# Designing a minibinder for Proteinivorax nicotianamine synthase

Target sequence: MGLSQFTQWCECKISSIAPARALYSFLYKKAVMEEIELAEVSESDNVLFIGGGAVPYTSIYIAEKCNKITVIDCNKCCVSKAQSLLKKLKVGNIEVKNVDGQDYDFSPYNVIFVPLQAEPKKEILKSIALTADREAKILIRAPKASCKCYTPIENIPAKLEKFKKLKQITFDKTFLCRAKDIKA

Starting binder: KFSLREALKLLKFIFKFLFKEFMKELSSSSSPGSSDDERREYFEQFFFFVSRLFKNVFLEYSD

Modelled complex:
């Protein structure tokens, strides 16, 4: 079991207990609010989040600020669990889909979140560049140098406009670019 | 929404809960012959995850 799969397992176990789930989600809240501010997410925006896992902890915060958020994940088990949780919570503007971000139509979305675990970055970004609206805002989380299991920001094939510094253990910045600035 | 005391109390609960679940998973997935190295790696992953949770609480309240 790799580190990413082990993390998903732990998150799934935490999600079964409401106060534990609430604390876990809370620890990411500040970072997500900064990303919402960076992309200037508005109530008219259709947002996509790539690789939300079994518990889309941050998507609930984003849903409060946008028209609709779609979460995609290539792991069928994670998608099924996320759908069950969201149904229990009665959150009406979150949709979860079992799809591969390398082969997906991004044209419906104004804002796209690309977290650390969304790999392979090059192929996902190429898929975005091919299908997304040219002015769509792309948020790319940059791993800390100590987190060598993720694509470092210097290897991202895109012209990055600006960033926000964030307080997280595995990443310390999120960068903004537009779909037209992806060099695929 | 969470005081430091509340967050630490919940972290203690999460640690105990995850440890119990982790020990169940470790028992059911044991394989002979290479279990020492495999078990050590699983324990390292578990404590890394838990350590990250405690560090995240520290970051949240260290402004």
């Amino acid at each position: 079991m790799g580190l990413s799969q082990f993390t998903q397992w732990c998150e799934c176990k935490i999600s079964s207990i409401a106060p534990a789930r609430a604390l876990y989600s809370f620890l990411y809240k500040k970072a997500v609010m900064e990303e919402i501010e960076l992309a200037e997410v508005s109530e008219s925006d259709n947002v996509l989040f790539i690789g939300g896992g079994a518990v889309p902890y941050t998507s609930i915060y984003i849903a409060e600020k946008c028209n609709k958020i779609t979460v995609i994940d290539c792991n069928k088990c994670c998608v099924s669990k996320a759908q069950s949780l969201l149904k229990k919570l009665k959150v009406g503007n979150i949709e979860v889909k079992n799809v591969d971000g390398q082969d997906y139509d991004f044209s419906p979305y104004n804002v796209i979140f690309v977290p650390l675990q969304a790999e392979p970055k090059k192929e996902i970004l190429k898929s975005i560049a091919l299908t997304a609206d040219r002015e769509a805002k792309i948020l790319i989380r940059a791993p800390k140098a100590s987190c060598k299991c993720y694509t470092p920001i210097e290897n991202i094939p895109a012209k990055l406009e600006k960033f926000k510094k964030l307080k997280q253990i595995t990443f310390d910045k999120t960068f903004l670019c537009r779909a037209k600035d992806i060099k695929a | 929404k969470f005081s430091l005391r509340e967050a630490l109390k919940l972290l203690k609960f999460i640690f105990k809960f995850l440890f119990k679940e982790f020990m169940k998973e470790l028992s059911s997935s044991s394989s002979p012959g290479s279990s020492d190295d495999e078990r050590r790696e699983y324990f390292e992953q578990f404590f890394f995850f838990v350590s990250r949770l405690f560090k995240n609480v520290f970051l949240e309240y260290s402004d």

All structures and effects described here are computed predictions of the binding interface, and none is a measurement.

## The two binder helices

Problem: In round 1, what does L11H/F46L/D63N do to the starting binder, the first parent sequence?

Solution: Predicted affinity falls sharply, and the parent stays. Binder L11 lay against target L23, F46 met target F6, and D63 formed a salt bridge with target K167. The mutant cannot be placed reliably, so the cost of added polarity, a lost ring and a lost charge cannot be separated.

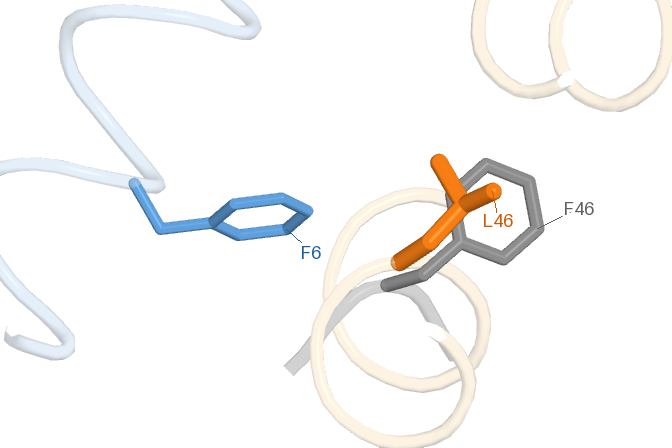
F46L beside target F6, with the old side chain gray, the new one orange and target residues blue. These views use one predicted model apiece and draw its polar contacts as dashes; a bond that most other predictions lack is treated as absent in the text.

Problem: How does I14H/E21I, both in helix 1, fare in round 2?

Solution: It ranks far worse and is dropped. Binder I14 rested on target I14 and A20, while E21 touched target W9 and paired with target K13. No dependable complex emerges. Histidine may suit the nonpolar patch poorly, and isoleucine cannot form the salt bridge.

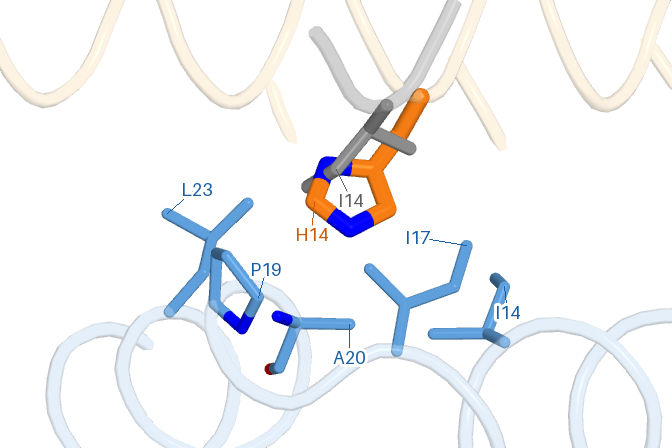
I14H among target I14, I17, P19, A20 and L23.

Problem: Round 3 puts two aromatic rings on helix 1. What is the effect of L18F/E25W?

Solution: The predicted effect is strongly negative, so neither is kept. Binder L18 contacted target C10 and I14, and E25 lay along target W9. The larger side chains may crowd the target helix, though the mutant's placement is too uncertain to show it.

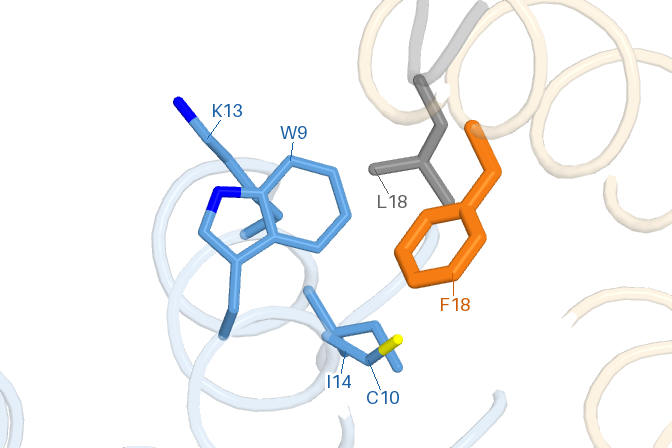
L18F near target W9, C10, K13 and I14.

Problem: What follows from Q45N/Y61H, both in helix 2, in round 4?

Solution: Predicted binding is reduced, and the parent remains. Like Q45, the shorter N45 hydrogen-bonds to the backbone of target M1 and touches target F6, and it adds target L3. Binder Y61 only grazed target F26, and H61 makes no consistent contact. These small differences do not clearly explain the decline.

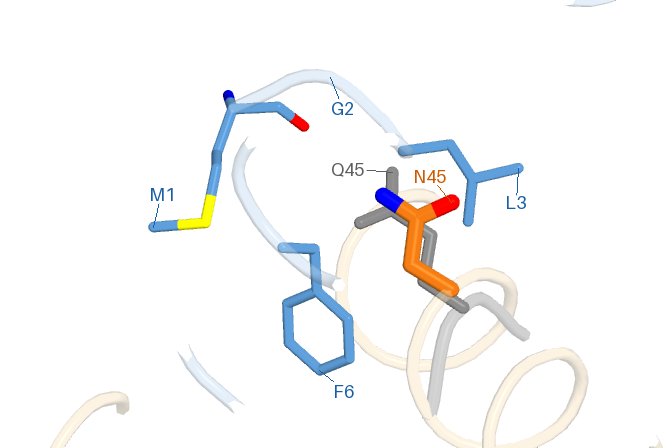
Q45N beside target M1, G2, L3 and F6.

## The hydrophobic centre

Problem: Round 5 keeps two helix 1 positions aliphatic. How does L10A/I14L rank?

Solution: Far worse than the parent, which stays. Binder L10 covered target P19 and L23, next to where binder I14 met target A20. Alanine has less reach and leucine branches differently, so the pair may fit this patch badly. The model finds no convincing arrangement.

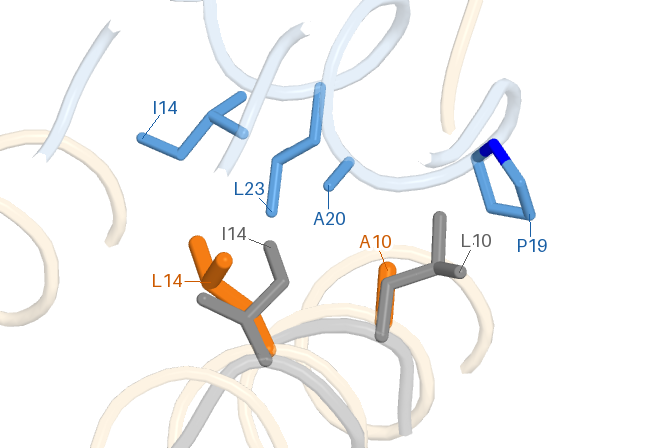
L10A/I14L near target I14, P19, A20 and L23.

Problem: What happens with F17P/F49S/L59I in round 6?

Solution: Predicted affinity falls steeply, and the set is discarded. Binder F17 lay over target K13 and I17, F49 reached target T7, C10, I14 and Y24, and L59 lined the target loop from K167 to I169. The mutant has no well-defined position. Proline tends to break helices and serine cannot fill a ring's space, so either could be responsible.

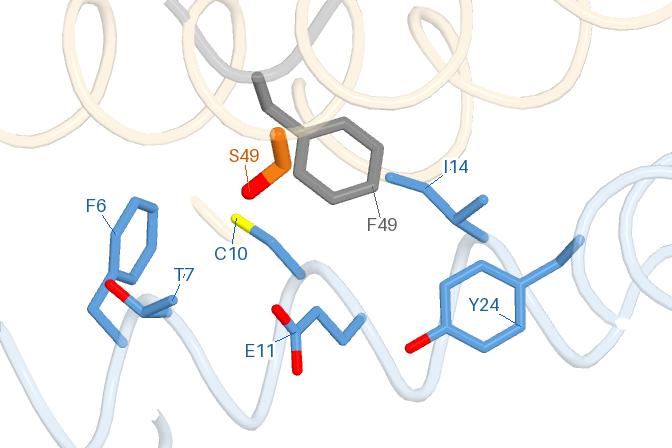
F49S among target F6, T7, C10, I14 and Y24.

Problem: Round 7 reshapes the middle of helix 1 with I14L/F17L/L18Y. What results?

Solution: Predicted binding is greatly reduced, leaving the parent in place. The original side chains together covered target C10, K13, I14, I17 and A20. The replacements remain largely hydrophobic, yet the complex is unresolved, suggesting that shape matters here too.

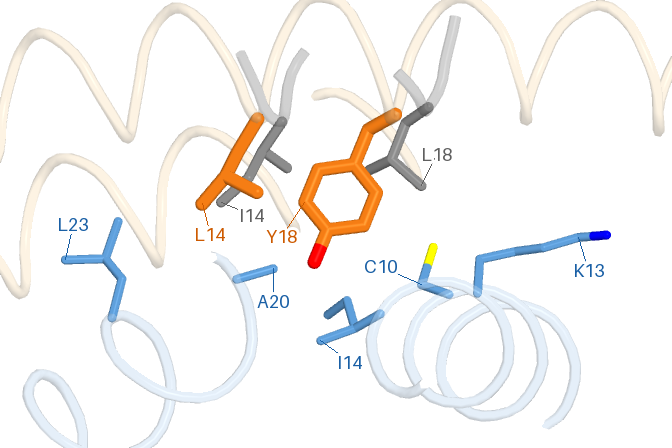
I14L/L18Y near target C10, K13, I14 and A20.

Problem: How does I14L/F49M/E60W compare with the parent in round 8?

Solution: It ranks much worse and is set aside. Binder I14 and F49 both touched target I14, while E60 met target F26 and formed a salt bridge with target K30. Methionine trades a rigid ring for a flexible chain, and tryptophan replaces charge with bulk. No trustworthy structure results. I14L recurs in these unfavorable sets but is never tested alone.

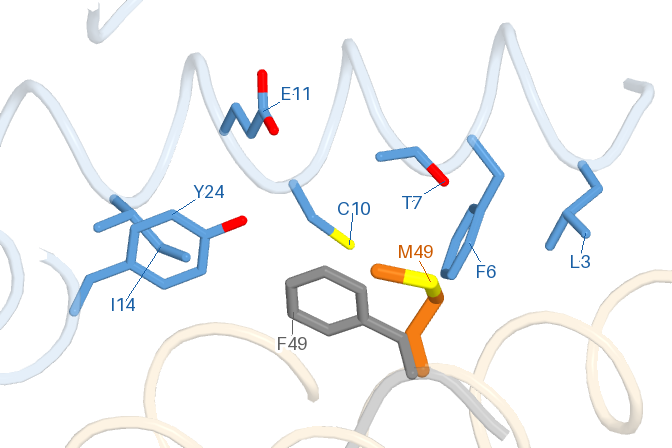
F49M among target T7, C10, I14 and Y24.

Problem: What does E25F/F49S/K55Q bring in round 9?

Solution: A large negative effect is predicted, and the parent carries on. Binder E25 touched target W9, and K55 touched target I169. The mutant's position is again uncertain. Loss of the F49 ring from between target C10 and Y24 is a plausible cause, although the other mutations may contribute.

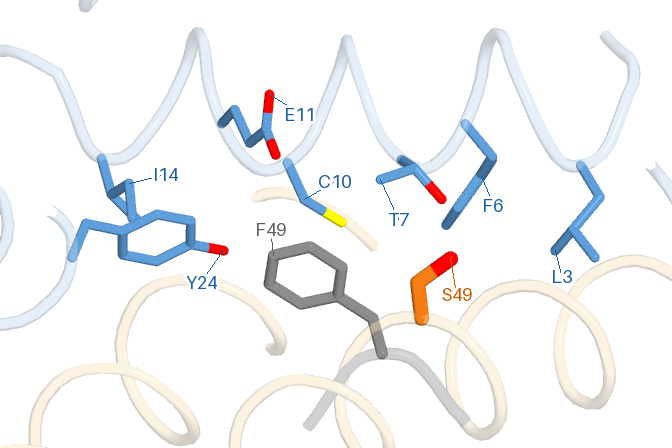
F49S with target T7, C10, I14 and Y24 around it.

Problem: Round 10 adds polar side chains to the opening loop and both helices. How does F2K/L18H/F48K do?

Solution: Predicted affinity falls a long way, and nothing is retained. Binder F2 covered target A22, L23 and F26, L18 met target C10 and I14, and F48 met target L3. Lysine and histidine are probably poor partners for these nonpolar surfaces, and no credible complex forms in the model.

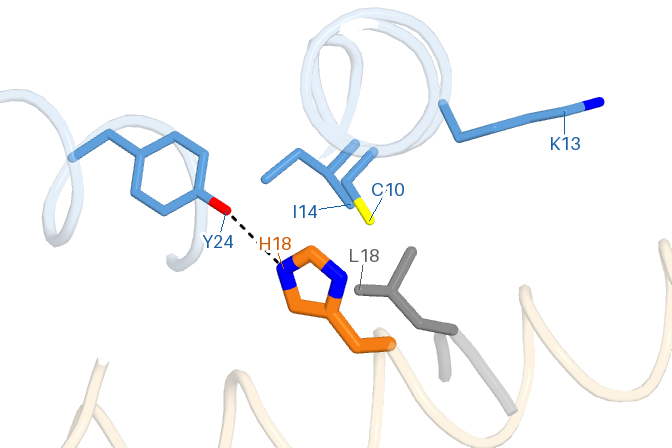
L18H near target C10, K13, I14 and Y24.

## Around target F6 and Y24

Problem: What is the outcome of E25V/Q45N in round 11?

Solution: Predicted binding is essentially unchanged, so the parent stays. Binder V25 touches target W9 as E25 did, suggesting that this contact needs no charge. N45 keeps target F6 and gains target L3, but here lacks the hydrogen bond to target M1.

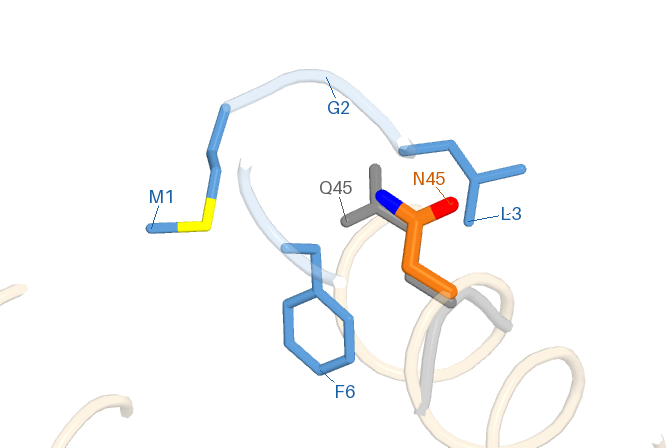
Q45N alongside target M1, G2, L3 and F6.

Problem: Where does F17H/F46Q/N56S rank in round 12?

Solution: Far below the parent, and it is dropped. Binder F17 covered target K13 and I17, F46 met target F6, and N56 met target I169. Two hydrophobic rings become polar and the asparagine shortens, which may leave too little nonpolar contact. The binder's placement becomes unreliable.

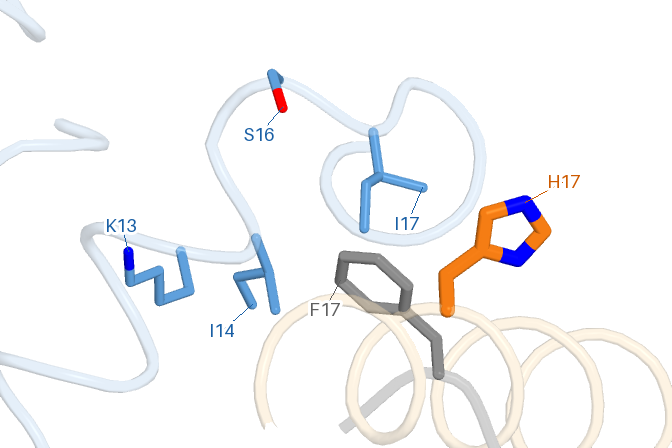
F17H beside target K13, I14, S16 and I17.

Problem: What comes of F13Y/Q45T/L53W in round 13?

Solution: The predicted effect is heavily negative, and the parent is kept. Binder F13 touched target I17, Q45 met target M1 and F6, and L53 sat against target Y24. Tryptophan may be too large there, but with an added hydroxyl at 13, a shorter side chain at 45 and no clear structure, the cause stays open.

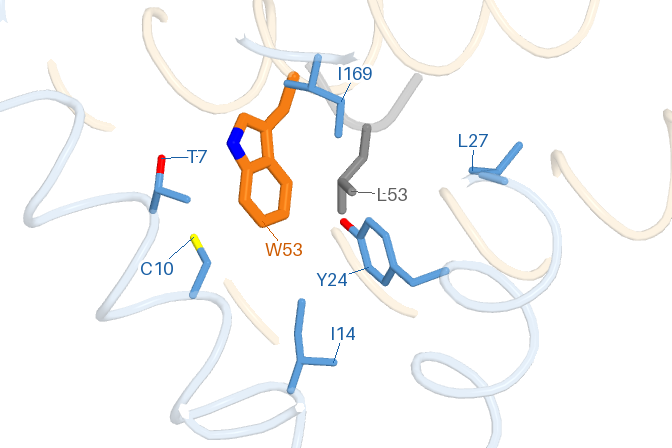
L53W near target I14, Y24, L27 and I169.

Problem: How does the binder respond to I14G/F49A/L53E in round 14?

Solution: Predicted binding is severely reduced, so none is adopted. The old side chains spanned target T7, C10, I14, A20 and Y24. Glycine and alanine probably leave gaps, while glutamate brings a charge to a hydrophobic surface. The model settles on no binding arrangement.

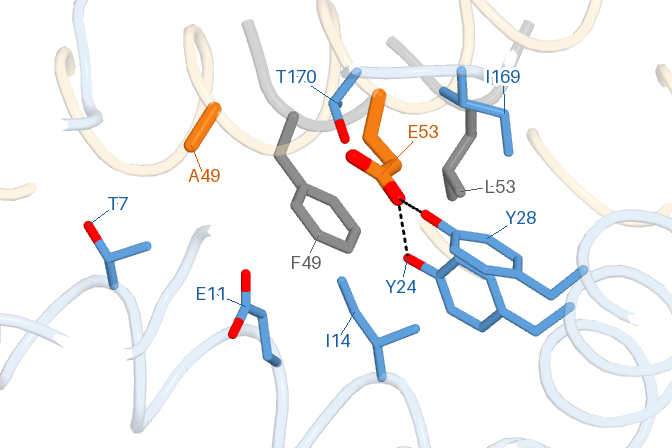
F49A/L53E near target T7, I14, Y24 and Y28.

## The edges of the interface

Problem: Round 15 changes neighboring turns of helix 2. What does R52V/N56Q do?

Solution: Predicted affinity rises, and this becomes the parent sequence. Binder V52 keeps the contacts R52 had with target I169 and T170, using a compact, uncharged side chain. N56 touched only target I169, whereas Q56 also reaches target L27 and Q168 and hydrogen-bonds to the I169 backbone. The longer amide may suit this target loop, though valine could share the credit.

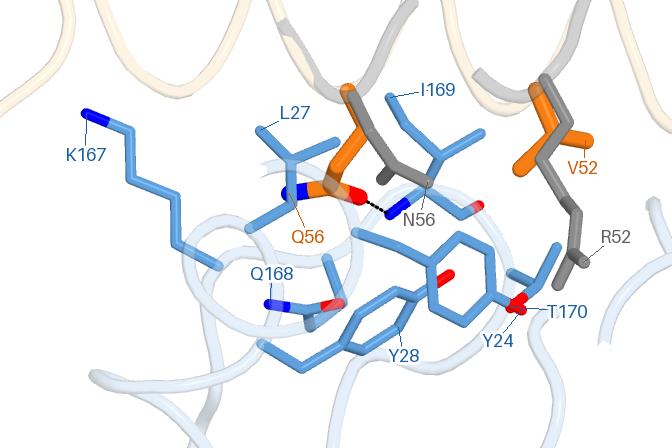
R52V/N56Q near target L27, Q168, I169 and T170.

Problem: On that parent, how does L11Y/Q45N fare in round 16?

Solution: It ranks better, and both mutations carry forward. Binder Y11 only brushes target L23, where L11 made fuller contact. Q45 touched just target F6 in this parent, while N45 adds target L3 and a hydrogen bond to the target M1 backbone. Elsewhere, Q56 exchanges target L27 for a hydrogen bond to target Q168, and E60 picks up target L27. Since Q45N also appeared in worse and unchanged designs, its effect cannot be singled out.

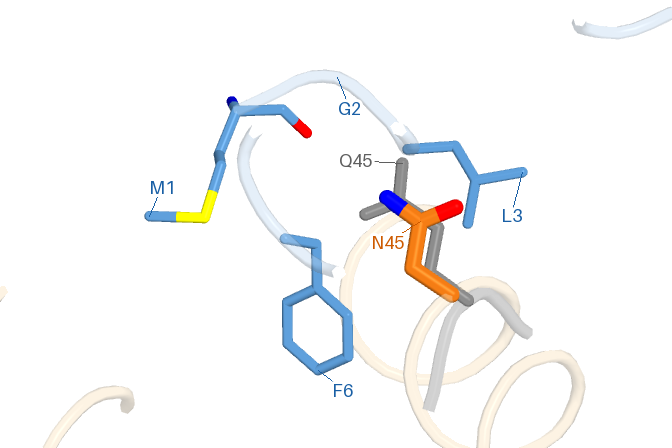
Q45N next to target M1, G2, L3 and F6.

Problem: What does I14T/N45L/E60T do to the updated parent in round 17?

Solution: Predicted binding is improved, and all three join the parent sequence. Binder T14 keeps target I14 and A20, perhaps because threonine branches at the same carbon as isoleucine. L45 loses the hydrogen bond but offers a nonpolar surface to target L3 and F6. T60 keeps target F26 and L27 while giving up target K30 and its salt bridge.

Elsewhere, binder F13 gains target P19, and L53 and Q56 gain target L27. Binder F2, L18 and F48 lose target L23, C10 and T170, respectively. Better overall fit may outweigh the lost polar bonds, but no mutation is isolated.

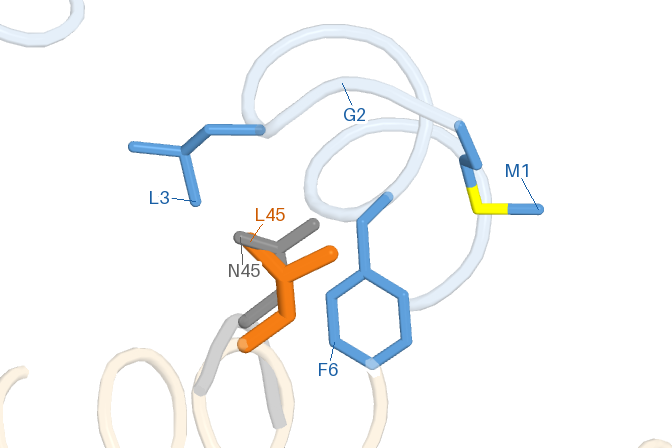
N45L beside target M1, G2, L3 and F6.

Problem: What is the effect of K1G/L53M in round 18?

Solution: The predicted effect is about neutral, and the parent stays. Binder position 1, in the opening loop, only skims target F26 as either residue. M53 keeps target Y24 but loses the contact L53 had with target L27, at little apparent cost.

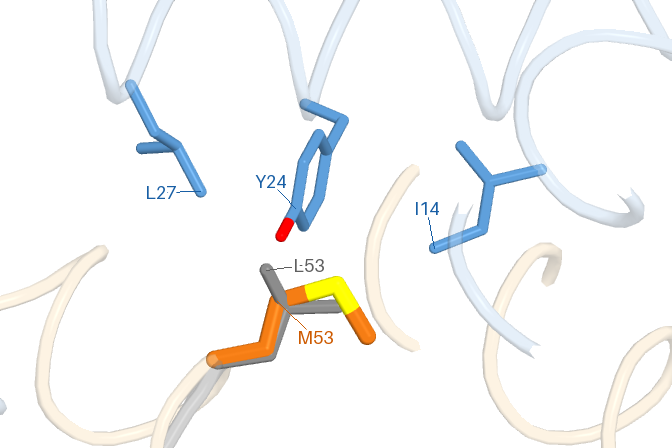
L53M near target I14, Y24 and L27.

## What the target wants from a binder

The best design comes from round 17 and carries L11Y/I14T/Q45L/R52V/N56Q/E60T. It ranks far better than the start, with a confidently predicted interface.

Final binder: KFSLREALKLYKFTFKFLFKEFMKELSSSSSPGSSDDERREYFELFFFFVSVLFKQVFLTYSD

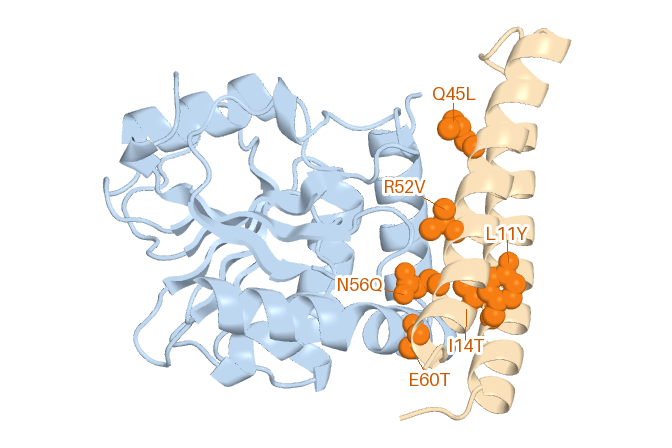
The final complex, with the target pale blue, the binder pale orange and side chains that differ from the start as orange spheres.

The predictions favor a broad hydrophobic face. Binder F49 sits centrally against target T7, C10, I14 and Y24, with leucine or methionine at 53 beside it. Binder F2, L10, F13, F17 and L18 cover the target from I14 to F26, while F22, L45, F46 and F48 gather around target L3 and F6. At binder position 14, only isoleucine and threonine, both beta-branched, appear in favorable designs.

At the edges, the predictions favor binder V52 and L59 against the target loop around I169, with Q56 hydrogen-bonding to its backbone and S62 to target K167. Binder E21 retains its salt bridge with target K13, whereas position 60 can be uncharged.

Designs that shrink the central rings, put charges on nonpolar patches, add bulk at 18 or 53, or place proline in a helix all rank far worse. Those mutations came in groups, so the predictions argue for avoiding them without fixing the cost of each.